The starting design is a 63-residue, three-helix minibinder that lies across a largely hydrophobic patch on a bacterial DUF4178 domain-containing protein.

Target: MTAFMQSYQSFTKKELVAIVHSIPLGRESGGMMMELKLVKNGRIESAQEFMIKGDQWSIEGDILKWKDWLNFLGLHTMYNLSRVRGRYVDTQEEIQNTPTVYSLVDKEKDPVWRWLHKYGHKLPFITAVYGNTVFTYPSEEKTYEIYVTTSGFMLQVEEK

Starting binder: MKELDELLSDDEVFEYLEAYGFGPENDPREIVEVIRILAEKSKNPAMAKFLRLVADQIEKKLQ

This is the structural model for those sequences.
């Protein structure tokens, strides 16, 4: 009974993986300055600044969703953050503008993720391997937290 | 007959895993043992690396 309750609590757990603070730049500069802090094991592992053209910032990554019985066992959602992008709300602007894209790819893990996208569905451990994106507007006053859950990435405003 | 190919292809690893039929009814320690053997015998480094990761994750939860 205790082991089941502990596994259930682990299954509903979320993990902080990134913190984003971004400042809109003026119309002449175009876009925003974005500070991205990557978090691992509750600690800031790196901090980078990106100049991003667009209305919104976005962060793309990969998600491996375990079979439910492994989630109940308490396996943490496996994920990767792969790209920072600029995003235009108006589709015509998106088509007409050169995209801003920065790589976050971990070279040691990239071959495994590429293999998982192609063949992971054949493994009995995996429900799905898929791409996932979070995005929103820059805001000088708000800091955003990105969590990973069993359902993928989740974006929240940092509480004070 | 398979002197140089004692290592398993991805398809052979998939076949072994399917035959075992891993699920919630299995003993997790037995699952870890089988997965570690398959990782050791896997020809593909990406498969081997992933299988070791799965085994490590399950074993950690058995503590």

Helix 3 supplies most of the interface, while helix 1 rests on the target's Trp115 and its segment from Lys122 to Phe125. All structures and effects here come from computation, not experiment. Each mutant is built on the best design so far, called the parent. Swapped residues are always the binder's, and the residues they touch are the target's.

The first mutant combines F22N, P24Y and K61S. Phe22 touches Phe125, Pro24 touches Trp69, and Lys61 lies against Leu75 while hydrogen-bonding to the Gly74 backbone. Predicted affinity decreases sharply. No reliable pose emerges, so the loss cannot be traced to one swap.

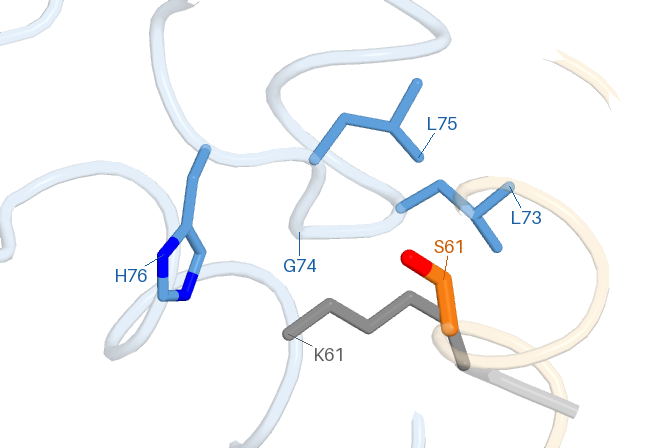
K61S near target Gly74 and Leu75, laid onto the parent's pose, with the old side chain gray, the new one orange and target residues blue. In every panel, a dashed line is a polar contact in that particular model; only those that persist from model to model count as bonds in the text.

F14D replaces a ring that contacts Trp115, Lys122 and Leu123. Predicted affinity decreases. Asp14 forms a salt bridge with Lys122, but the binder shifts and its Asp10 loses a hydrogen bond to Trp115. The ion pair apparently cannot replace the nonpolar packing.

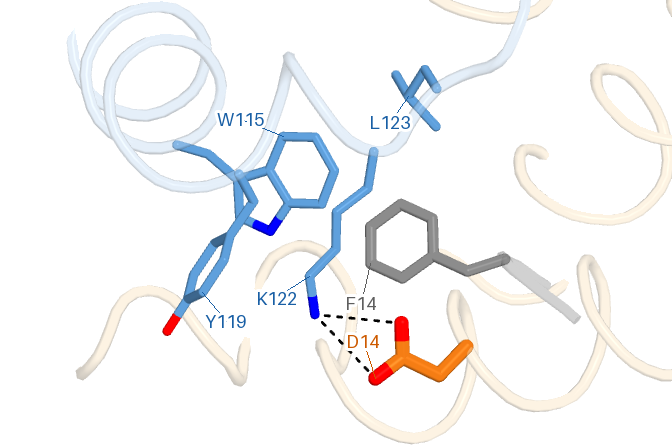
F14D beside target Trp115, Lys122 and Leu123.

Next come F14Q, K49R and I58V. Phe14 sits on the Trp115 patch, Lys49 meets Val112 and the Glu108 backbone, and Ile58 nestles among Leu70, Leu73 and Leu75. The result is a large decrease in predicted affinity. The binder cannot be placed with confidence, perhaps because two hydrophobic contacts weaken together.

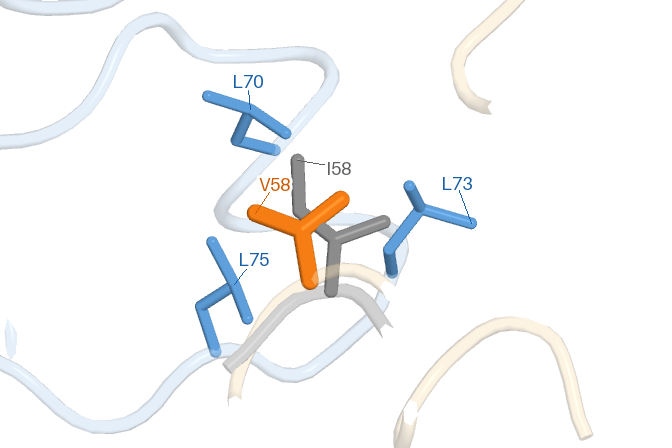
I58V among target Leu70, Leu73 and Leu75.

F50W enlarges a ring surrounded by Leu64, Trp66, Met78, Leu116, Leu123 and Ile126. Predicted affinity falls steeply, and no dependable pose remains. The indole is probably too bulky for this pocket.

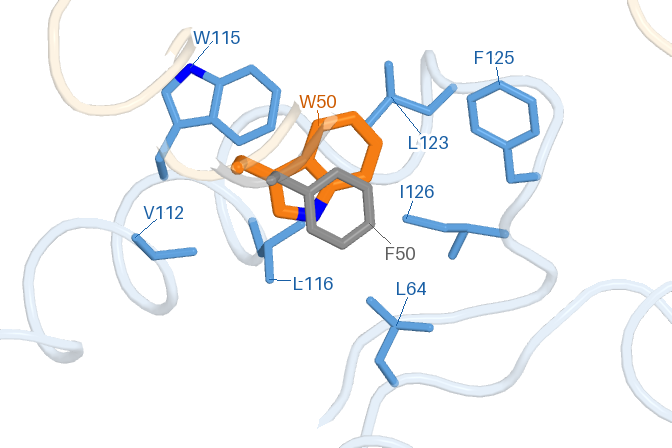
F50W with target Leu64, Leu116, Leu123 and Ile126.

D11H, L17Y and K61R alter an aspartate grazing Lys122, a leucine on Pro124 and Phe125, and the lysine bonded to Gly74. Predicted affinity decreases greatly. Without a trustworthy pose, the cause stays open.

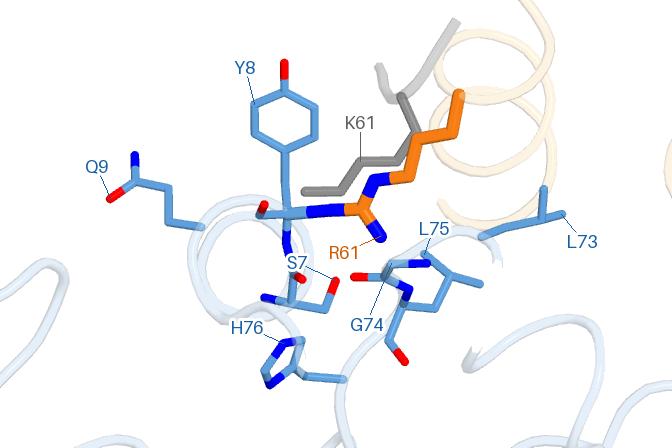
K61R near target Gly74, Leu75 and His76.

Q57L changes a glutamine that leans on Leu75. Predicted affinity increases, and this mutant becomes the parent. Leu57 keeps Leu75 and also reaches Trp66, nonpolar neighbors that likely suit a hydrocarbon better than an amide.

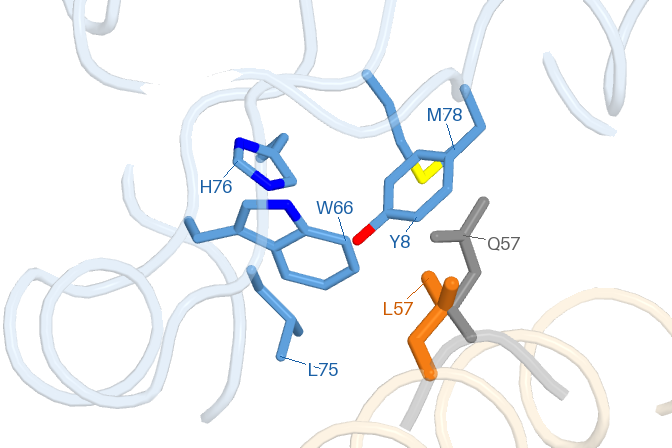
Q57L beside target Trp66 and Leu75.

I35V, F50L and L53T shrink the side chains on Phe125, in the Leu116 pocket and on Met78, respectively. Predicted affinity drops sharply. Val35 loses steady contact, Leu50 reaches only Trp115, Leu116 and Leu123, and Thr53 stays on Met78. The combined thinning of the packing may be responsible.

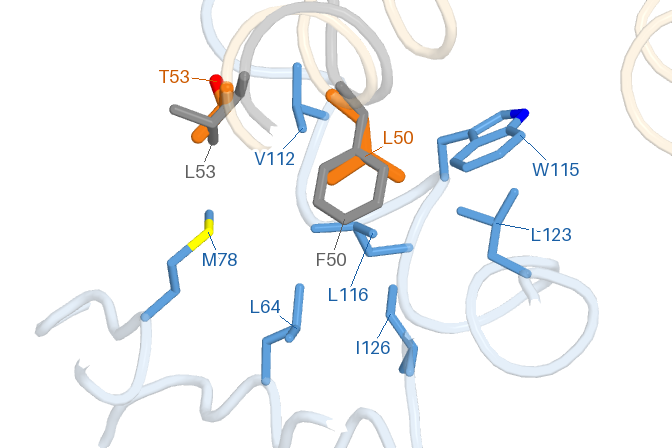
F50L and L53T with target Met78, Trp115 and Leu116.

K61A removes the side chain that hydrogen-bonds to Gly74. Predicted affinity is about unchanged, and the parent is kept. Ala61 touches Leu73, and the bond seems dispensable in this setting.

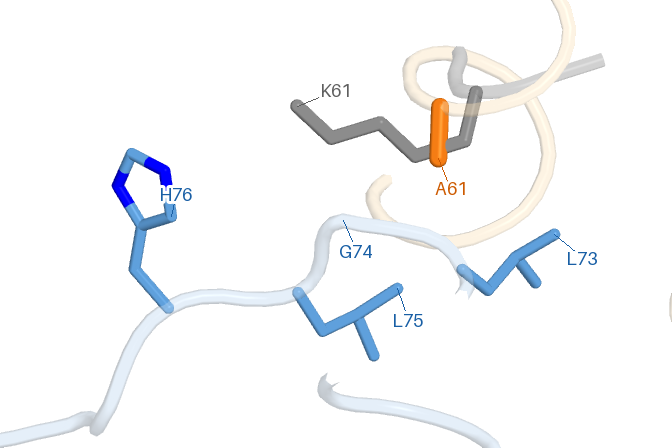
K61A near target Leu73 and Gly74.

M47F puts a ring where methionine meets Trp115. Predicted affinity holds steady, so Met47 stays. Phe47 meets the same tryptophan, and changes elsewhere may cancel: binder Ala46 gains Pro111, while Asp10 loses its hydrogen bond and Ile58 loses Leu75.

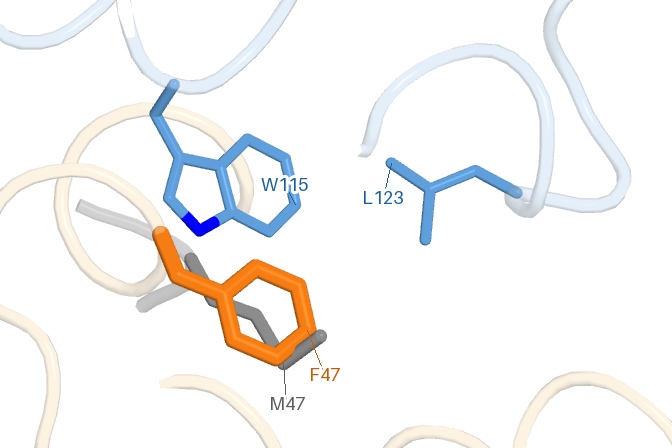
M47F beside target Trp115 and Leu123.

The next mutant carries F22L, A46N and V54T. In the parent, Phe22 covers Pro124 and Phe125, Ala46 touches Val112 and Trp115, and Val54 meets Trp66 and Phe125. Predicted affinity increases, and all three swaps are carried forward. Leu22 retains Phe125, Thr54 keeps both partners, and the longer Asn46 adds Pro111, a possible source of the gain.

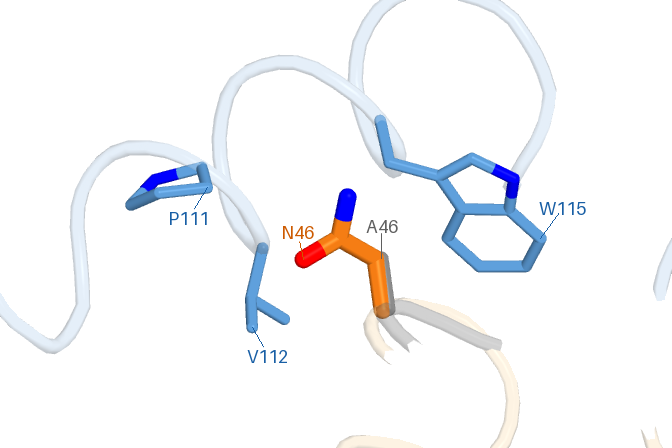
A46N with target Pro111, Val112 and Trp115.

L22F reverses one of those swaps, at the leucine on Phe125. Little happens to predicted affinity, and Leu22 remains. The restored ring touches Pro124 instead. The preceding gain therefore probably comes from A46N, V54T or both.

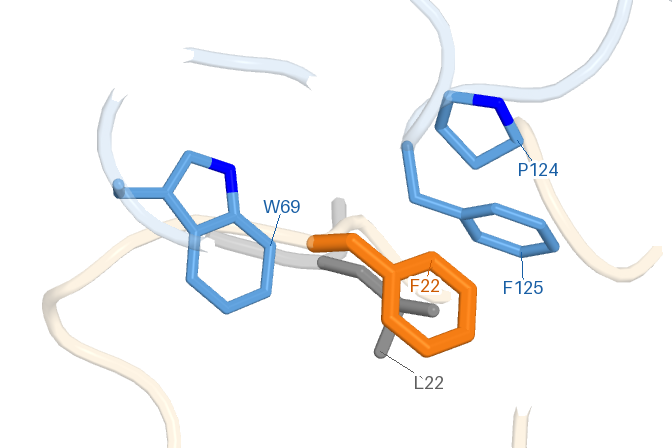
L22F near target Pro124 and Phe125.

D11T, I35K and F50L change the aspartate near Lys122, the isoleucine on Phe125 and the ring in the pocket. A large decrease in predicted affinity follows, with no credible pose. A charge beside Phe125 could be costly, though its effect is not isolated.

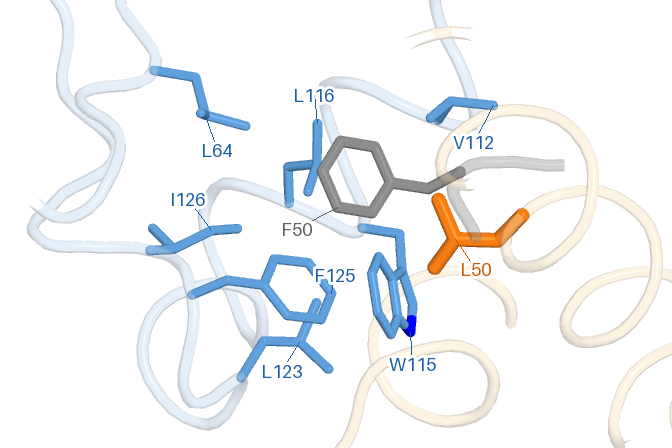
F50L laid onto the parent's pose, with target Leu64, Leu116 and Leu123.

D10I, I35T and K49R replace the aspartate bonded to Trp115, the isoleucine on Phe125 and a lysine on Val112. Predicted affinity stays level, and the parent stands. Ile10 trades the hydrogen bond for packing against Trp115 and Tyr119, Thr35 keeps Phe125, and Arg49 bonds to the Glu108 backbone. These exchanges may balance out.

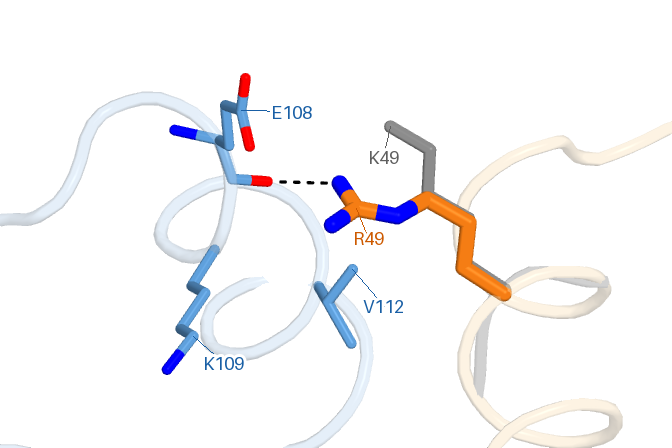
K49R beside target Glu108 and Val112.

N46G, F50V and L57Q all fall on helix 3, where Asn46 spans Pro111, Val112 and Trp115, Phe50 fills the pocket, and Leu57 touches Trp66 and Leu75. Predicted affinity decreases steeply. Gly46 only grazes Trp115, Val50 reaches just Trp115 and Leu116, and Gln57 keeps its partners. Glycine may loosen the helix, and glutamine undoes an earlier gain, but their shares are unknown.

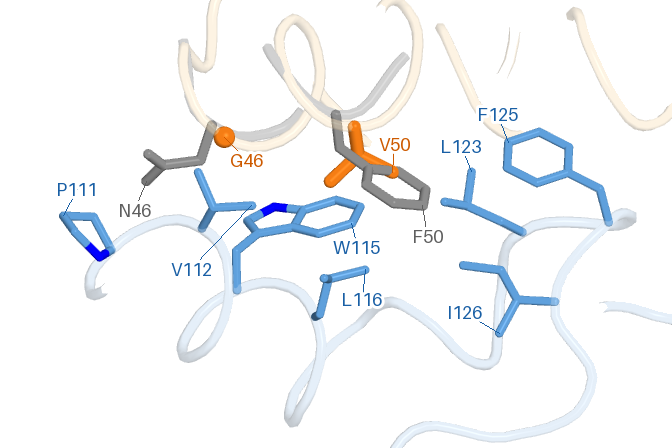
F50V and N46G with target Pro111, Trp115 and Leu116.

F14D, L22A and I58F affect the ring on the Trp115 patch, the leucine on Phe125 and the isoleucine on Leu70 and Leu75. Predicted affinity falls far below the parent's. The binder adopts a different pose, with Asp14 lacking a steady partner, Ala22 on Tyr119, and Phe58 on Pro124 and Phe125. The original side chains likely help fix its orientation.

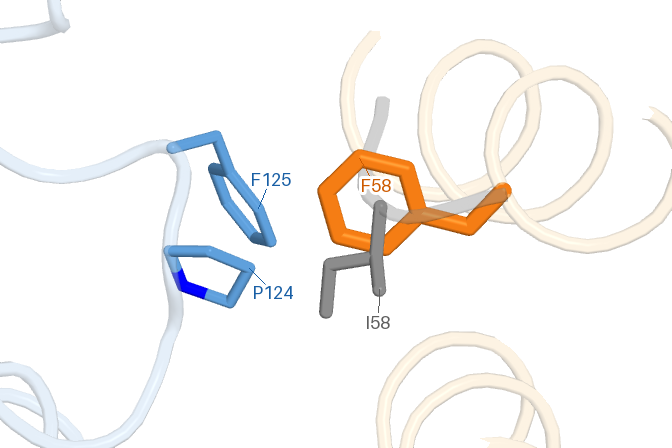
I58F by target Pro124 and Phe125, with the old binder laid onto the new pose.

M47G, L51V and L57Y replace a methionine on Trp115, a leucine brushing Phe125 and the leucine on Trp66 and Leu75. The decrease in predicted affinity is large. Gly47 scarcely reaches Trp115, Val51 makes no lasting contact, Tyr57 keeps only Leu75, and binder Leu53 leaves Met78. Packing appears to erode along helix 3.

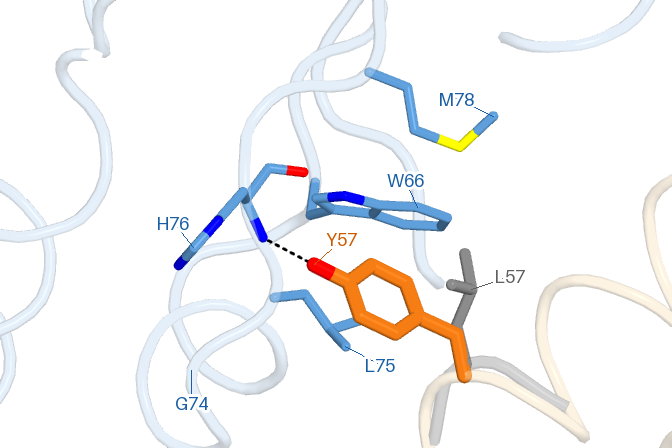
L57Y near target Trp66, Leu75 and Met78.

Another mutant joins L7V, I31N and F50V. Leu7 has no regular partner, Ile31 rests on Trp69, and Phe50 occupies the pocket. Predicted affinity increases, making this the parent. Val7 still has no partner, Asn31 only skims Trp69, and Val50 touches Trp115 and Leu116, while binder Leu51 now settles on Phe125. These contacts do not readily explain the gain. F50V also appears in a steep loss from the same parent, so the accompanying swaps evidently matter.

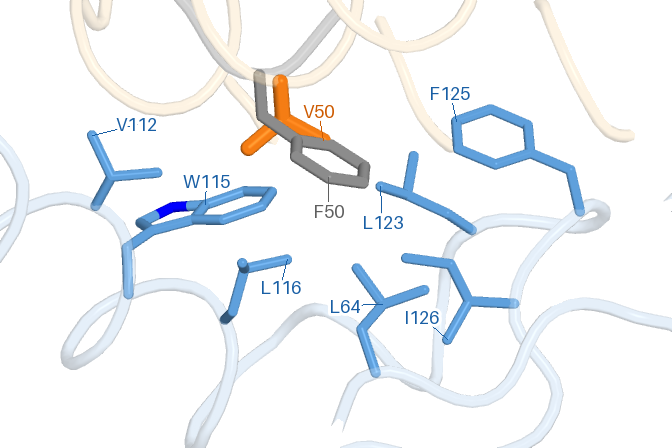
F50V with target Trp115, Leu116 and Phe125.

L17M lengthens a side chain that touches Pro124. Predicted affinity is essentially the same, and Leu17 is retained. Met17 adds Leu123 and Phe125, but binder Leu22 loses Phe125, suggesting that the packing is merely redistributed.

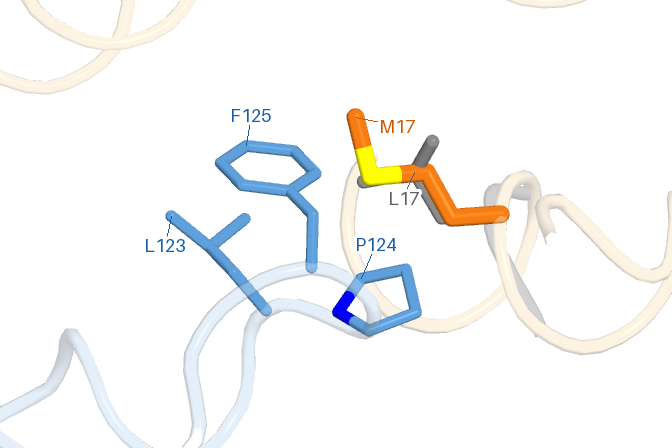
L17M beside target Leu123, Pro124 and Phe125.

K61M replaces the lysine that lies along Leu73, Gly74 and Leu75 and bonds to the Gly74 backbone. Predicted affinity decreases sharply, leaving no reliable pose. Since alanine is tolerated in an earlier parent, the missing bond is an incomplete explanation. This parent may depend on it more, or methionine may fit poorly.

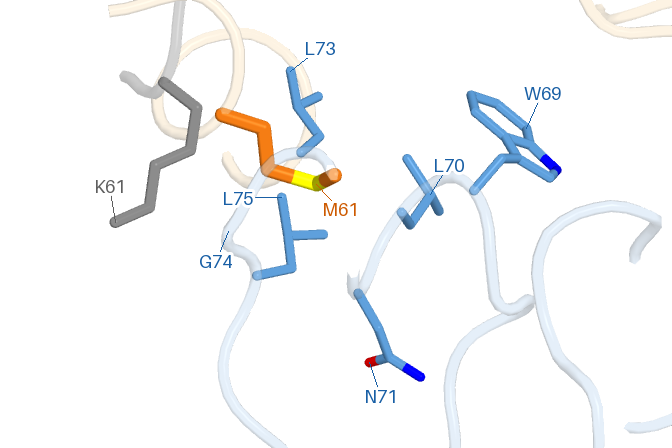
K61M laid onto the parent's pose, near target Leu73, Gly74 and Leu75.

The best design thus carries L7V, F22L, I31N, A46N, F50V, V54T and Q57L. Its interface is modelled with confidence, and its predicted affinity is far above that of the start.

Final binder: MKELDEVLSDDEVFEYLEAYGLGPENDPRENVEVIRILAEKSKNPNMAKVLRLTADLIEKKLQ

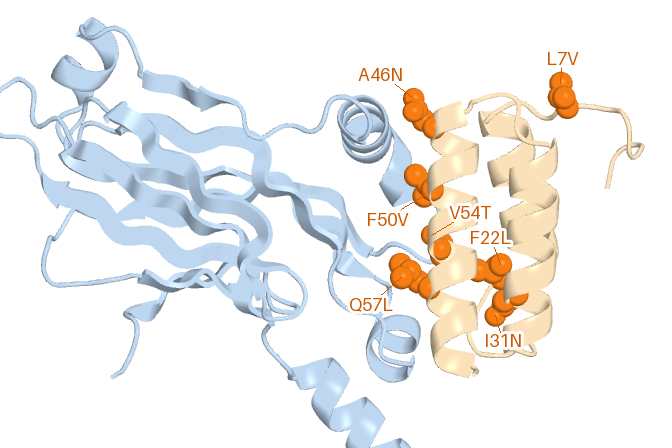
The final complex, with the target pale blue, the binder pale orange and the changed side chains as orange spheres.

The predictions favor a binder that spreads nonpolar side chains across this target's tryptophans and leucines. The clearest preferences are phenylalanine at binder position 14, against Trp115 and Leu123, and leucine at 57, against Trp66 and Leu75. Hydrophobic residues at 17, 22, 47, 51, 53 and 58 complete the surface, with some latitude at the first three. Small polar residues also have a place, as asparagine at 46 and threonine at 54 are favored in combination. Position 50 accepts phenylalanine or, with suitable accompanying swaps, valine, and lysine is the safest choice at 61, beside the target's Gly74 backbone.

The predictions disfavor aspartate at 14, tryptophan at 50 and methionine at 61. Less directly, they also argue against glycine in helix 3 and against trimming several of that helix's packing residues at once.